The binder covers a mostly helical surface of a helix-turn-helix domain-containing protein from Eubacteriales, where leucine and isoleucine side chains lie among charged and polar ones. The binder is a nanobody, with three binding loops (CDR1, CDR2 and CDR3) on a supporting framework. All structures here come from modelling, and every effect on binding is a prediction drawn from those models, not a measurement.

Target sequence: MYYDAIETGRRIQKLRKGKGLTQEQLASLLKVTDRHIRSVESGERNASIDLLVSLSDIFNVSLDYLILGKQTRKQMKEEIHAMLENLSAMVERL

Starting nanobody: QVQLVESGGGLVQVGGSLRLSCVVSGSIFDNNVVGWYRQAPGKRREMVADILSERYIAYAGSVKGRFTISRDNAKKTSYLQMNNVKPEDTGVYYCRLLGGIAYWGQGTQVTVSS

Predicted structure:
């Protein structure tokens, strides 16, 4: 099994929420219905290849990440940098 | 610190045109959705347009074909070109940036007169 619709949907939802987008807002940008985005995020429906390509472009992540959860070196650097910023902010509050 | 400053509002005649600008401080502007919302007196704030890039633009049905949203990442600025304005376009126009959470400007008044 090498495509997991539930896990791909969870990654899409995480990325969408990280940008502060509602399902309706993302759907409007993609010219699909909010019901379609909801179904893809829940794993009830598989994302089409065209949808995945658009999501990869919107979120600036690889298809390998969306489909398989494989993080690129760039994605890992970005996550580490965000963690460092959060830690710095926490330290400054002490 | 994120600050959004709208400009370009004012009085415009029915059928006329007006261009709103929103300048966003800091690097948070790039790769984040910026949009325009409006609120008429006694009404809820409603979406007018959102843009991530030239490929990913959304408009409210009521403004489609009349308004054009754009962005210039070098200037950290979003523009709303309002053409063929109608009385129902009157309201306070707010710039909004989605950078994890919503950041809002103070708003700029647009009044459409006959």
């Amino acid at each position: 099994m090498y495509y997991d619709a539930i896990e791909t949907g969870r990654r899409i939802q995480k990325l969408r929420k990280g940008k502060g987008l509602t399902q309706e807002q993302l759907a409007s940008l993609l010219k699909v219905t909010d019901r379609h985005i909801r179904s893809v995020e829940s794993g009830e429906r598989n994302a089409s290849i065209d949808l995945l390509v658009s999501l990869s472009d919107i979120f600036n992540v690889s298809l390998d990440y969306l489909i398989l959860g494989k993080q690129t070196r760039k994605q890992m650097k970005e996550e580490i940098h965000a963690m460092l910023e959060n830690l710095s902010a926490m330290v400054e509050r002490l | 610190q994120v600050q959004l400053v709208e400009s370009g509002g004012g009085l415009v005649q029915v059928g006329g045109s007006l261009r709103l600008s929103c300048v966003v401080s800091g690097s948070i502007f790039d790769n984040n959705v910026v949009g325009w919302y409006r609120q008429a007196p006694g009404k809820r704030r409603e979406m007018v347009a959102d843009i991530l890039s030239e490929r990913y633009i959304a408009y409210a049905g009521s403004v489609k074909g009349r308004f054009t949203i754009s962005r210039d990442n070098a200037k950290k600025t979003s523009y709303l070109q309002m053409n063929n304005v109608k009385p129902e376009d009157t309201g306070v126009y707010y710039c909004r940036l989605l950078g994890g959470i919503a950041y809002w400007g103070q708003g700029t008044q647009v009044t459409v007169s006959s």

Numbering runs sequentially along each chain, without an antibody scheme. Residues belong to the nanobody unless marked as the target's. Each variant is made from, and compared with, the baseline: the best design so far.

In the starting model, CDR2 lies against target Ser28, Leu29, Lys31, Asp57 and Ile58. Asn31 in CDR1 hydrogen-bonds through its backbone to target Lys19, framework Tyr37 hydrogen-bonds to target Gln25, and Leu98 in CDR3 rests on target Leu21.

## Variant 1

Q: What do p.Arg96Gln and p.Gly100Pro, both in CDR3, do?

A: The variant is predicted to bind far worse, and no reliable pose emerges. In the baseline, Arg96 only grazes target Gln25, and Gly100 skims the target from Lys17 to Gly20. Proline restricts the backbone and lacks an amide hydrogen, which may not suit so close an approach, though the lost charge could also matter.

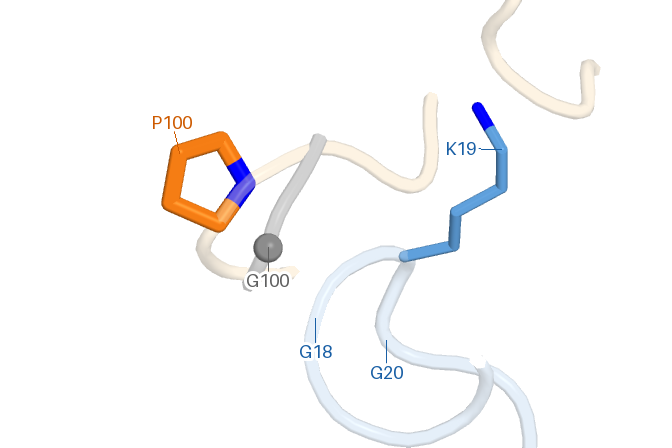
The p.Gly100Pro edit, overlaid on the baseline pose near target Gly18, Lys19 and Gly20, with the old residue gray, the new orange and the target's blue. Here and below, any dashes link polar atoms that lie close in one sampled model; a bond that most other predictions lack is treated as absent in the text.

## Variant 2

Q: How does p.Tyr56Trp in CDR2 fare with p.Gly100Asp in CDR3?

A: The pair is predicted to diminish binding sharply, leaving the placement uncertain. Tyr56 lies against target Leu29, Asp57 and Ile58 and hydrogen-bonds to that aspartate. Tryptophan may be too bulky there, or aspartate may crowd the place glycine occupied.

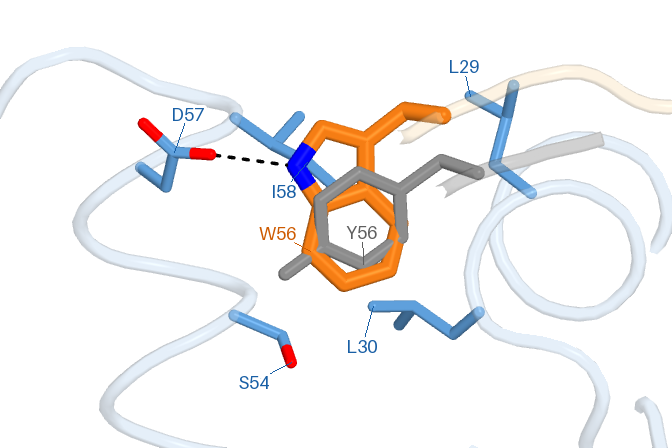
The p.Tyr56Trp edit beside target Leu29, Leu30, Ser54, Asp57 and Ile58.

## Variant 3

Q: What follows from p.Asp50Gln in CDR2 and p.Gly99Arg in CDR3?

A: This design is predicted to bind much worse and has no trustworthy pose. Asp50 and Gly99 only brush target Leu29 and Lys19, respectively. Arginine could be repelled by that lysine, but such faint contacts do not settle the cause.

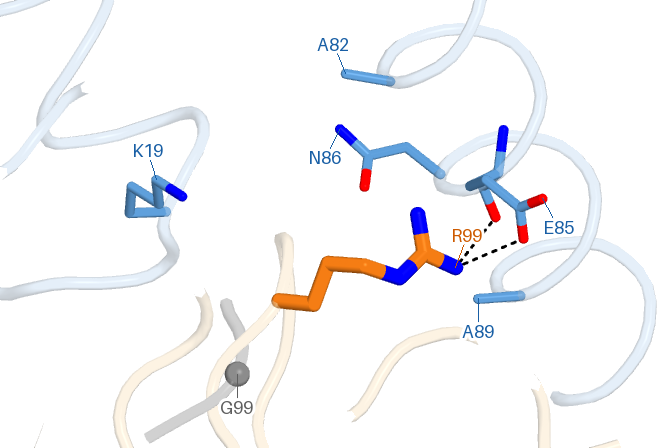
The p.Gly99Arg edit near target Lys19, Glu85 and Asn86.

## Variant 4

Q: What happens with p.Leu52Tyr and p.Tyr56Phe in CDR2?

A: Predicted binding is about the same, so the baseline stays. Tyr52 keeps leucine's contact with target Ile58 and adds a hydrogen bond to its backbone. Phe56 gives up the hydrogen bond to target Asp57, but its ring now also reaches target Leu30 and Ser54. The hydroxyl at 56 seems dispensable here, although gains and losses may be cancelling.

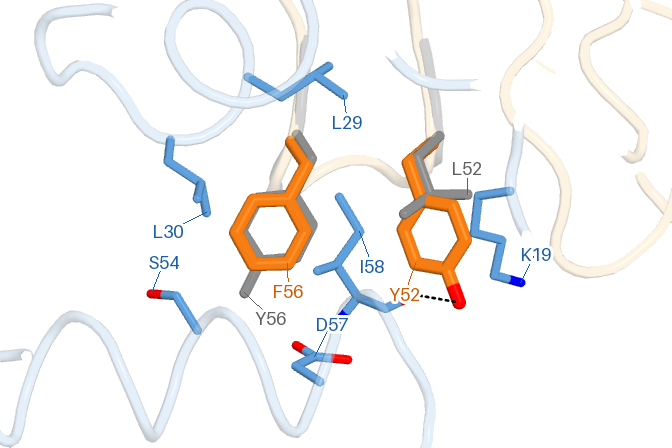
The p.Leu52Tyr and p.Tyr56Phe edits among target Leu29, Leu30, Ser54, Asp57 and Ile58.

## Variant 5

Q: What is the effect of p.Asp50Leu, p.Leu52Trp and p.Ala58Ile, all in CDR2?

A: Together they are predicted to diminish binding greatly, and the model cannot place the binder with confidence. Asp50 sits at the edge of target Leu29, while Leu52 and Ala58 already rest on target Ile58 and Ser28. Added hydrophobic bulk may overfill this part of the interface.

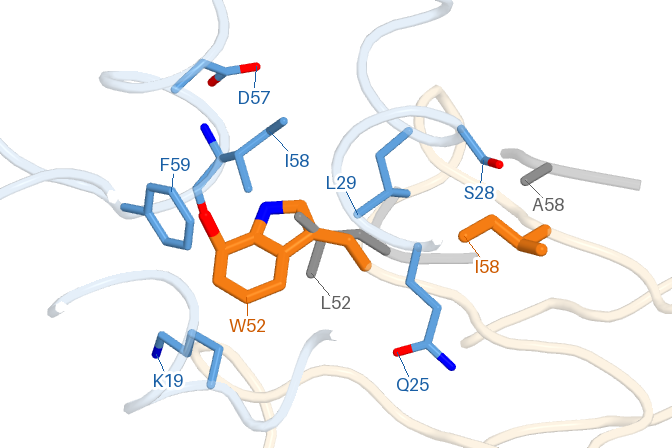
The p.Leu52Trp and p.Ala58Ile edits near target Ser28, Leu29 and Ile58.

## Variant 6

Q: How does p.Ile28Leu in CDR1 combine with p.Leu52Gly and p.Arg55Lys in CDR2?

A: The result is predicted to bind far worse, with no dependable pose. Ile28 has no consistent target contact, and lysine retains the charge Arg55 uses to pair with target Asp57. Glycine removes the side chain covering target Ile58, making it the likeliest cause, though not an isolated one.

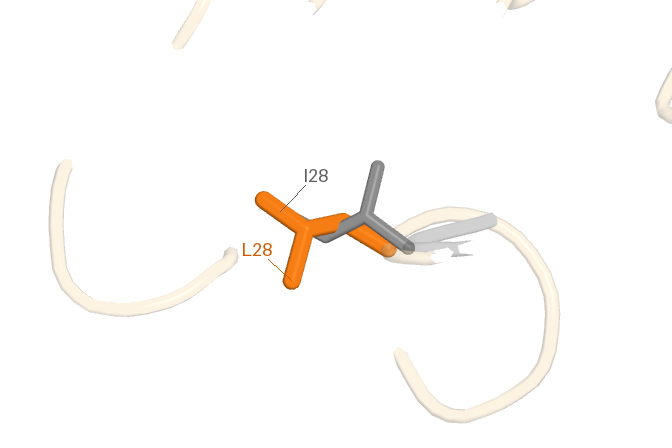
The p.Ile28Leu edit overlaid on the baseline pose, with no target residue close enough to draw.

## Variant 7

Q: What comes of p.Asn31Lys and p.Val33Ile in CDR1 with p.Leu98Ile in CDR3?

A: They are predicted to diminish binding, and the pose shifts. Lys31 loses asparagine's backbone hydrogen bond to target Lys19, perhaps because like charges repel. Ile33 presses on target Leu21, which valine only brushed, but residue 98 moves from that leucine to target Lys19. Tyr56 also loses touch with target Leu29.

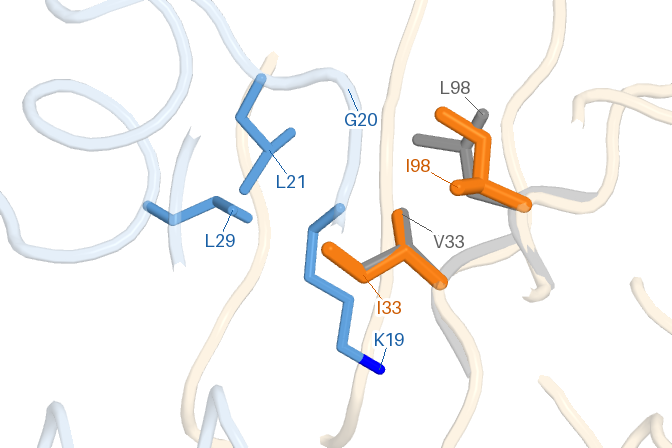
The p.Val33Ile and p.Leu98Ile edits near target Lys19, Leu21 and Leu29, with the old binder overlaid on the new pose.

## Variant 8

Q: Where do p.Ala58Tyr in CDR2 and p.Gly100Ala in CDR3 lead?

A: The variant is predicted to bind much worse, and its pose is unresolved. Ala58 sits against target Ser28, where a ring may not fit. Gly100 runs alongside target Lys17 to Gly20, where even a methyl group could be awkward.

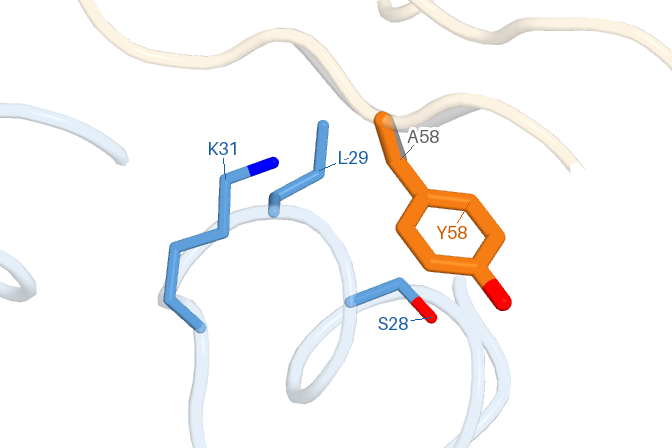
The p.Ala58Tyr edit overlaid on the baseline pose near target Ser28, Leu29 and Lys31.

## Variant 9

Q: What do p.Leu52Ile in CDR2 and p.Gly99Leu in CDR3 bring?

A: The pair is predicted to boost binding and becomes the baseline. Ile52 contacts target Leu29 as well as Ile58, and Tyr56 picks up target Leu30. Leu99 makes only glancing contact with target Lys19, Glu85 and Asn86. Isoleucine branches closer to the backbone than leucine and may fit this hydrophobic patch better, though both edits could contribute.

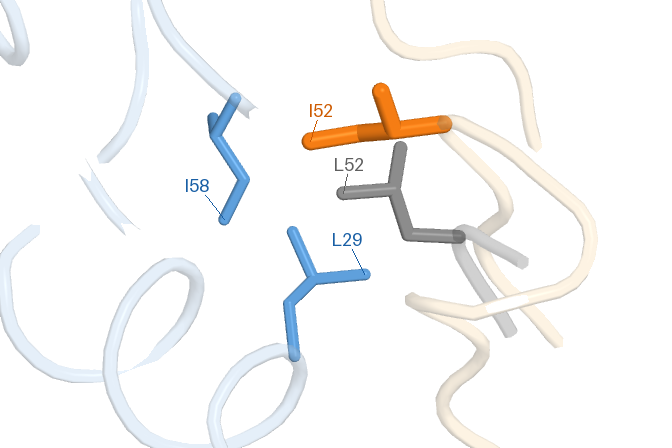
The p.Leu52Ile edit beside target Leu29 and Ile58.

## Variant 10

Q: How do p.Leu99Pro and p.Ile101Arg in CDR3 compare with the baseline?

A: This design is predicted to bind worse. Pro99 brushes only target Lys19, and Arg101 loses isoleucine's light contact with target Arg93, possibly through charge repulsion. Neighbouring Leu98 comes off target Leu21, suggesting that the loop has been reshaped.

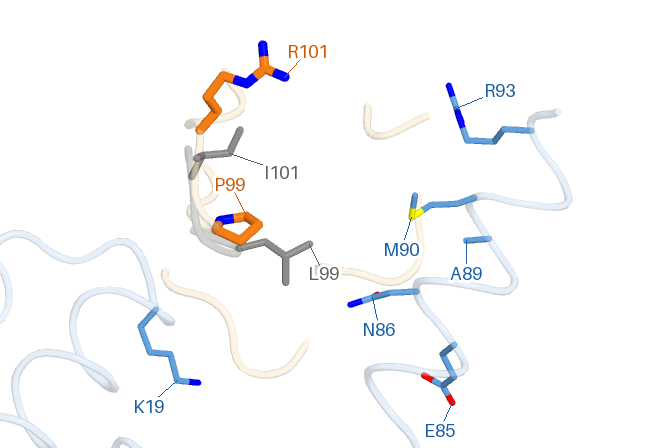
The p.Leu99Pro and p.Ile101Arg edits near target Lys19, Glu85, Asn86 and Arg93.

## Variant 11

Q: What happens when p.Tyr56Leu in CDR2 joins p.Leu98Thr in CDR3?

A: The edits are predicted to diminish binding steeply, and no convincing pose is found. Tyr56 now spans target Leu30, Ser54, Asp57 and Ile58, while Leu98 covers target Leu21. Leucine lacks tyrosine's flat ring and hydroxyl, and threonine is shorter and more polar than leucine, so both patches may suffer.

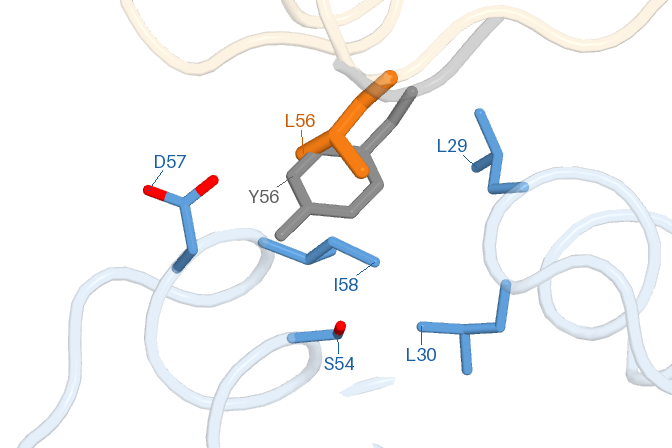
The p.Tyr56Leu edit among target Leu30, Ser54, Asp57 and Ile58.

## Variant 12

Q: What results from p.Asn32Asp and p.Val34Leu in CDR1 with p.Arg55Lys in CDR2?

A: The variant is predicted to bind better, and all three edits carry forward. Lys55 preserves the salt bridge to target Asp57, while residue 34 still has no regular target contact. Asp32, like asparagine, only grazes target Lys19, but its negative charge may complement it. Unedited Asn31 gains a hydrogen bond to the backbone of target Ile58.

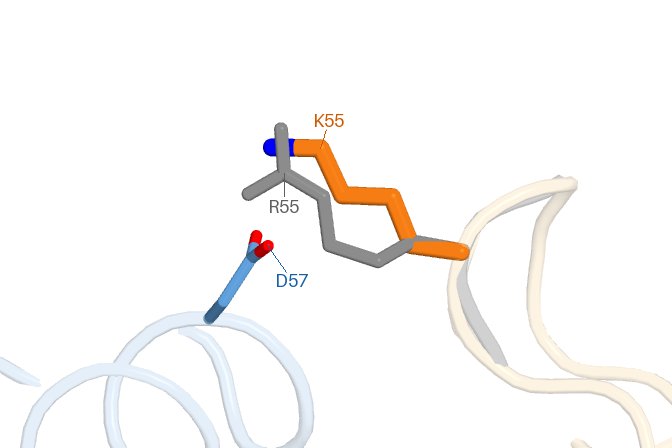
The p.Arg55Lys edit beside target Asp57.

## Variant 13

Q: What do p.Tyr56Glu in CDR2 and p.Arg96Tyr in CDR3 do together?

A: They are predicted to diminish binding heavily, with no credible placement. Glutamate removes the ring lying on target Leu30 and Ile58 and brings a negative charge toward target Asp57. Arg96 only skims target Gln25, so its contacts say little about its share.

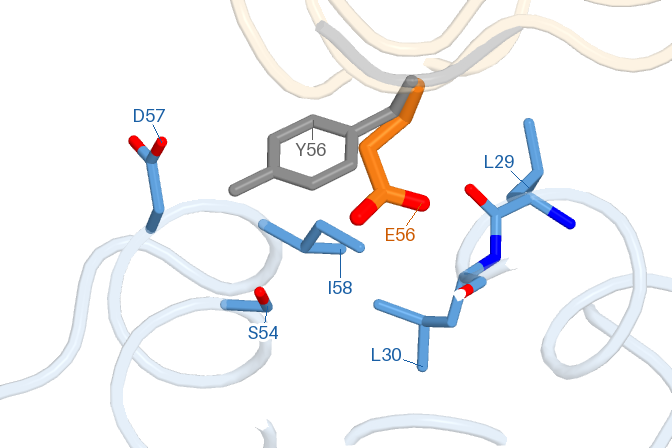
The p.Tyr56Glu edit overlaid on the baseline pose near target Leu30, Asp57 and Ile58.

## Variant 14

Q: How does p.Asn31Gly in CDR1 fare alongside p.Gly100Gln in CDR3?

A: The combination is predicted to bind far worse. Gly31 keeps the backbone hydrogen bond to target Lys19 but loses asparagine's bond to the backbone of target Ile58. Gln100 still only skims target Lys17 to Gly20. Leu98 gains contact with target Gly20, while Gln1 and Ile101 leave target Glu92 and Arg93. The missing asparagine may explain part of the drop.

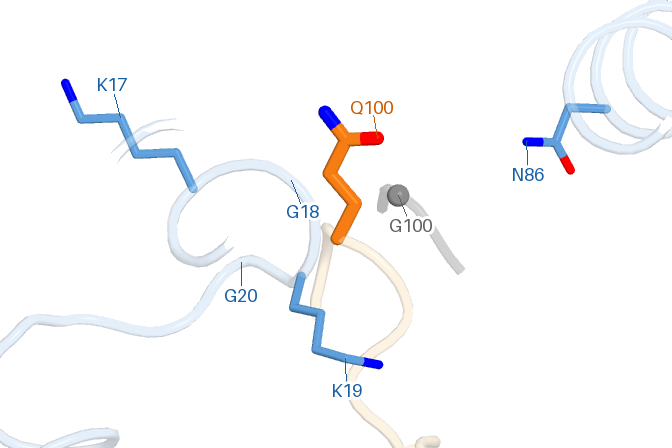
The p.Gly100Gln edit near target Lys17, Gly18, Lys19 and Gly20.

## Variant 15

Q: What is the effect of p.Ile57Thr in CDR2 and p.Leu99Met in CDR3?

A: These edits are predicted to boost binding, giving a new baseline. Thr57 keeps the backbone hydrogen bond to target Lys31, and Met99 merely brushes target Lys19. The gains lie elsewhere: Asn31 and the backbone of Gly100 form new hydrogen bonds with target Lys19, which Asp32 now meets in a salt bridge. Gln1 and Ile101 lose target Glu92 and Arg93, so those contacts seem expendable. The effect appears indirect, and neither edit can be singled out.

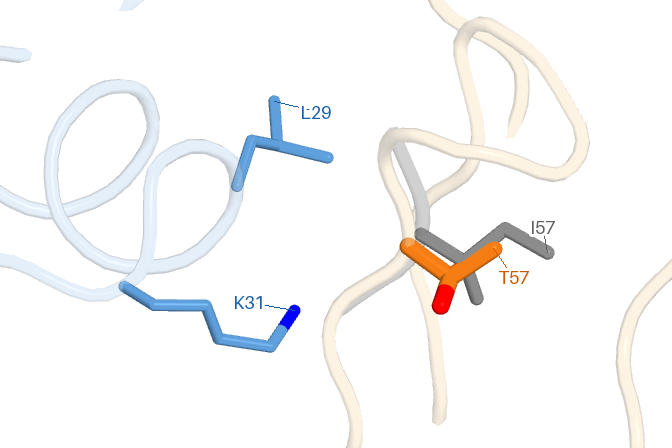
The p.Ile57Thr edit near target Leu29 and Lys31.

## Variant 16

Q: What follows from p.Ile52Leu in CDR2 and p.Met99Leu in CDR3?

A: The variant is predicted to bind much worse. Leu52 holds target Ile58 but loses target Leu29, and residue 99 still only grazes target Lys19. Both the Asp32 salt bridge and the Gly100 backbone bond to that lysine disappear. This fits a preference for isoleucine at 52, although the change at 99 may be what unsettles the polar contacts.

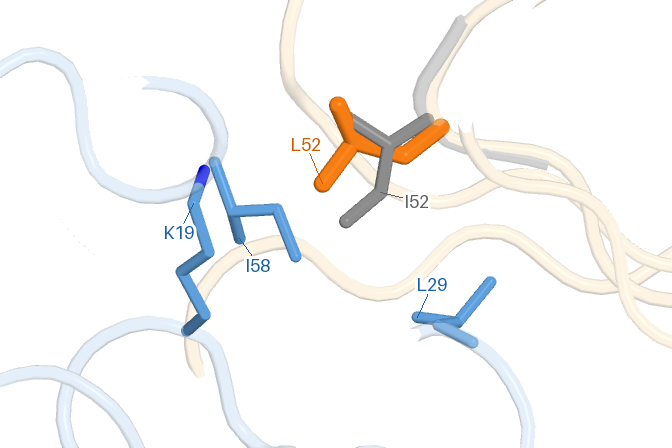
The p.Ile52Leu edit near target Lys19, Leu29 and Ile58.

## Variant 17

Q: What comes of p.Phe29Trp in CDR1 with p.Gly100Thr in CDR3?

A: The pair is predicted to diminish binding greatly. Trp29 brushes target Ala82 and Glu85, whereas phenylalanine had no lasting contact. Thr100 keeps the backbone bond to target Lys19 and adds a hydrogen bond to the backbone of target Gly18. These contacts do not explain the loss; strain in either loop is possible.

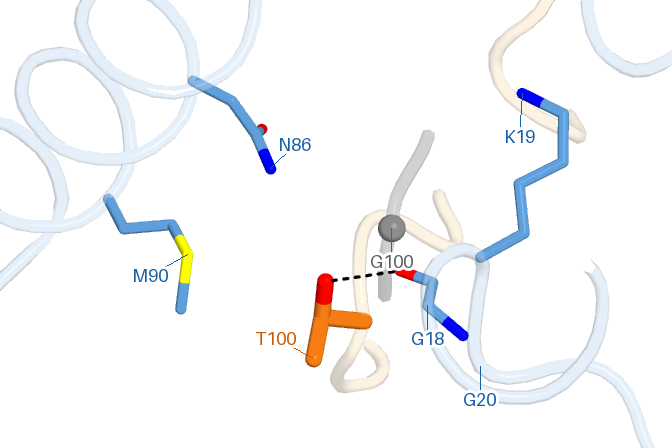
The p.Gly100Thr edit beside target Gly18, Lys19 and Gly20.

## Variant 18

Q: How do p.Asn31Glu in CDR1 and p.Gly100Gln in CDR3 perform?

A: This design is predicted to bind far worse. Glu31 lies against and hydrogen-bonds to target Asn60, and holds target Lys19 through its own backbone. It loses the bond to the backbone of target Ile58, plausibly because a carboxylate cannot donate a hydrogen as asparagine's amide can. Gln100 retains its backbone bond to target Lys19, but the Asp32 salt bridge breaks.

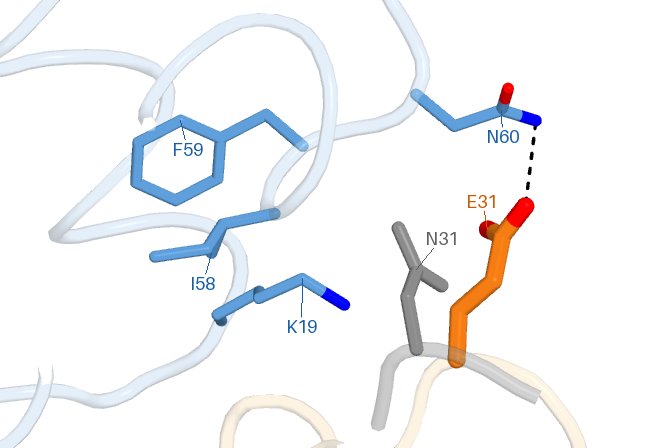
The p.Asn31Glu edit near target Lys19, Ile58, Phe59 and Asn60.

## Variant 19

Q: What do p.Val33Asn in CDR1 and p.Tyr56Leu in CDR2 produce?

A: They are predicted to diminish binding sharply, leaving no well-defined pose. Val33 rests on target Leu21 in this baseline, and polar asparagine is a poor match for a leucine. Leu56 again removes the ring that spans target Leu30, Ser54, Asp57 and Ile58. Either could be responsible.

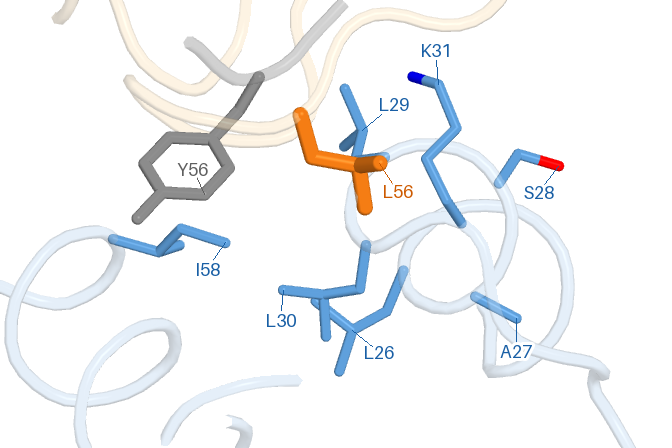
The p.Tyr56Leu edit overlaid on the baseline pose near target Leu29, Leu30 and Ile58.

## The final design

The best design is variant 15, which is predicted to bind far better than the start and has a confidently modelled interface. It carries p.Asn32Asp, p.Val34Leu, p.Leu52Ile, p.Arg55Lys, p.Ile57Thr and p.Gly99Met.

Final nanobody: QVQLVESGGGLVQVGGSLRLSCVVSGSIFDNDVLGWYRQAPGKRREMVADIISEKYTAYAGSVKGRFTISRDNAKKTSYLQMNNVKPEDTGVYYCRLLMGIAYWGQGTQVTVSS

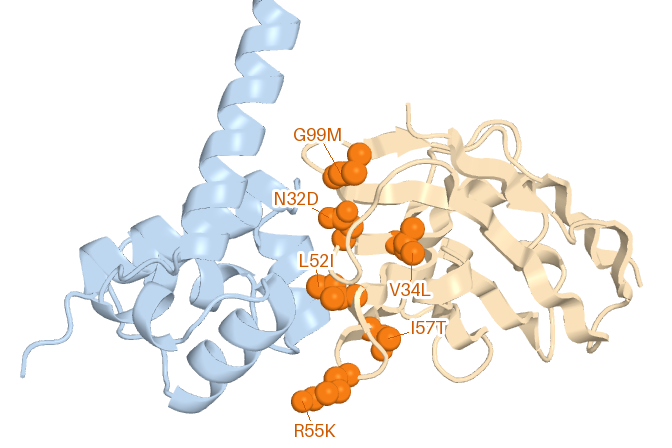
The final complex, with the target pale blue, the binder pale orange and side chains that differ from the start as orange spheres.

## What the target wants

Every variant combines edits, so single-position preferences are inferences. On the target's hydrophobic patches, the predictions favor isoleucine at 52 against target Leu29 and Ile58, an aromatic ring at 56 (tyrosine, or possibly phenylalanine), and small Ala58 against target Ser28 and Leu29. Val33 and Leu98 supply nonpolar cover for target Leu21.

Around target Lys19, they favor Asn31, which also bonds to the backbone of target Ile58, together with a negative charge at 32 and glycine at 100. Methionine at 99 accompanies this arrangement while hardly touching the target. A positive charge at 55 pairs with target Asp57, the backbone of 57 bonds to target Lys31, and Tyr37 bonds to target Gln25.

The predictions argue against replacing Gly100 or Asn31, putting tryptophan or a non-aromatic residue at 56, enlarging Ala58, reducing 52 to glycine, making 33 or 98 polar, or placing proline at 99. They also caution against altering Asp50 and Arg96, although both make only faint contact with the target.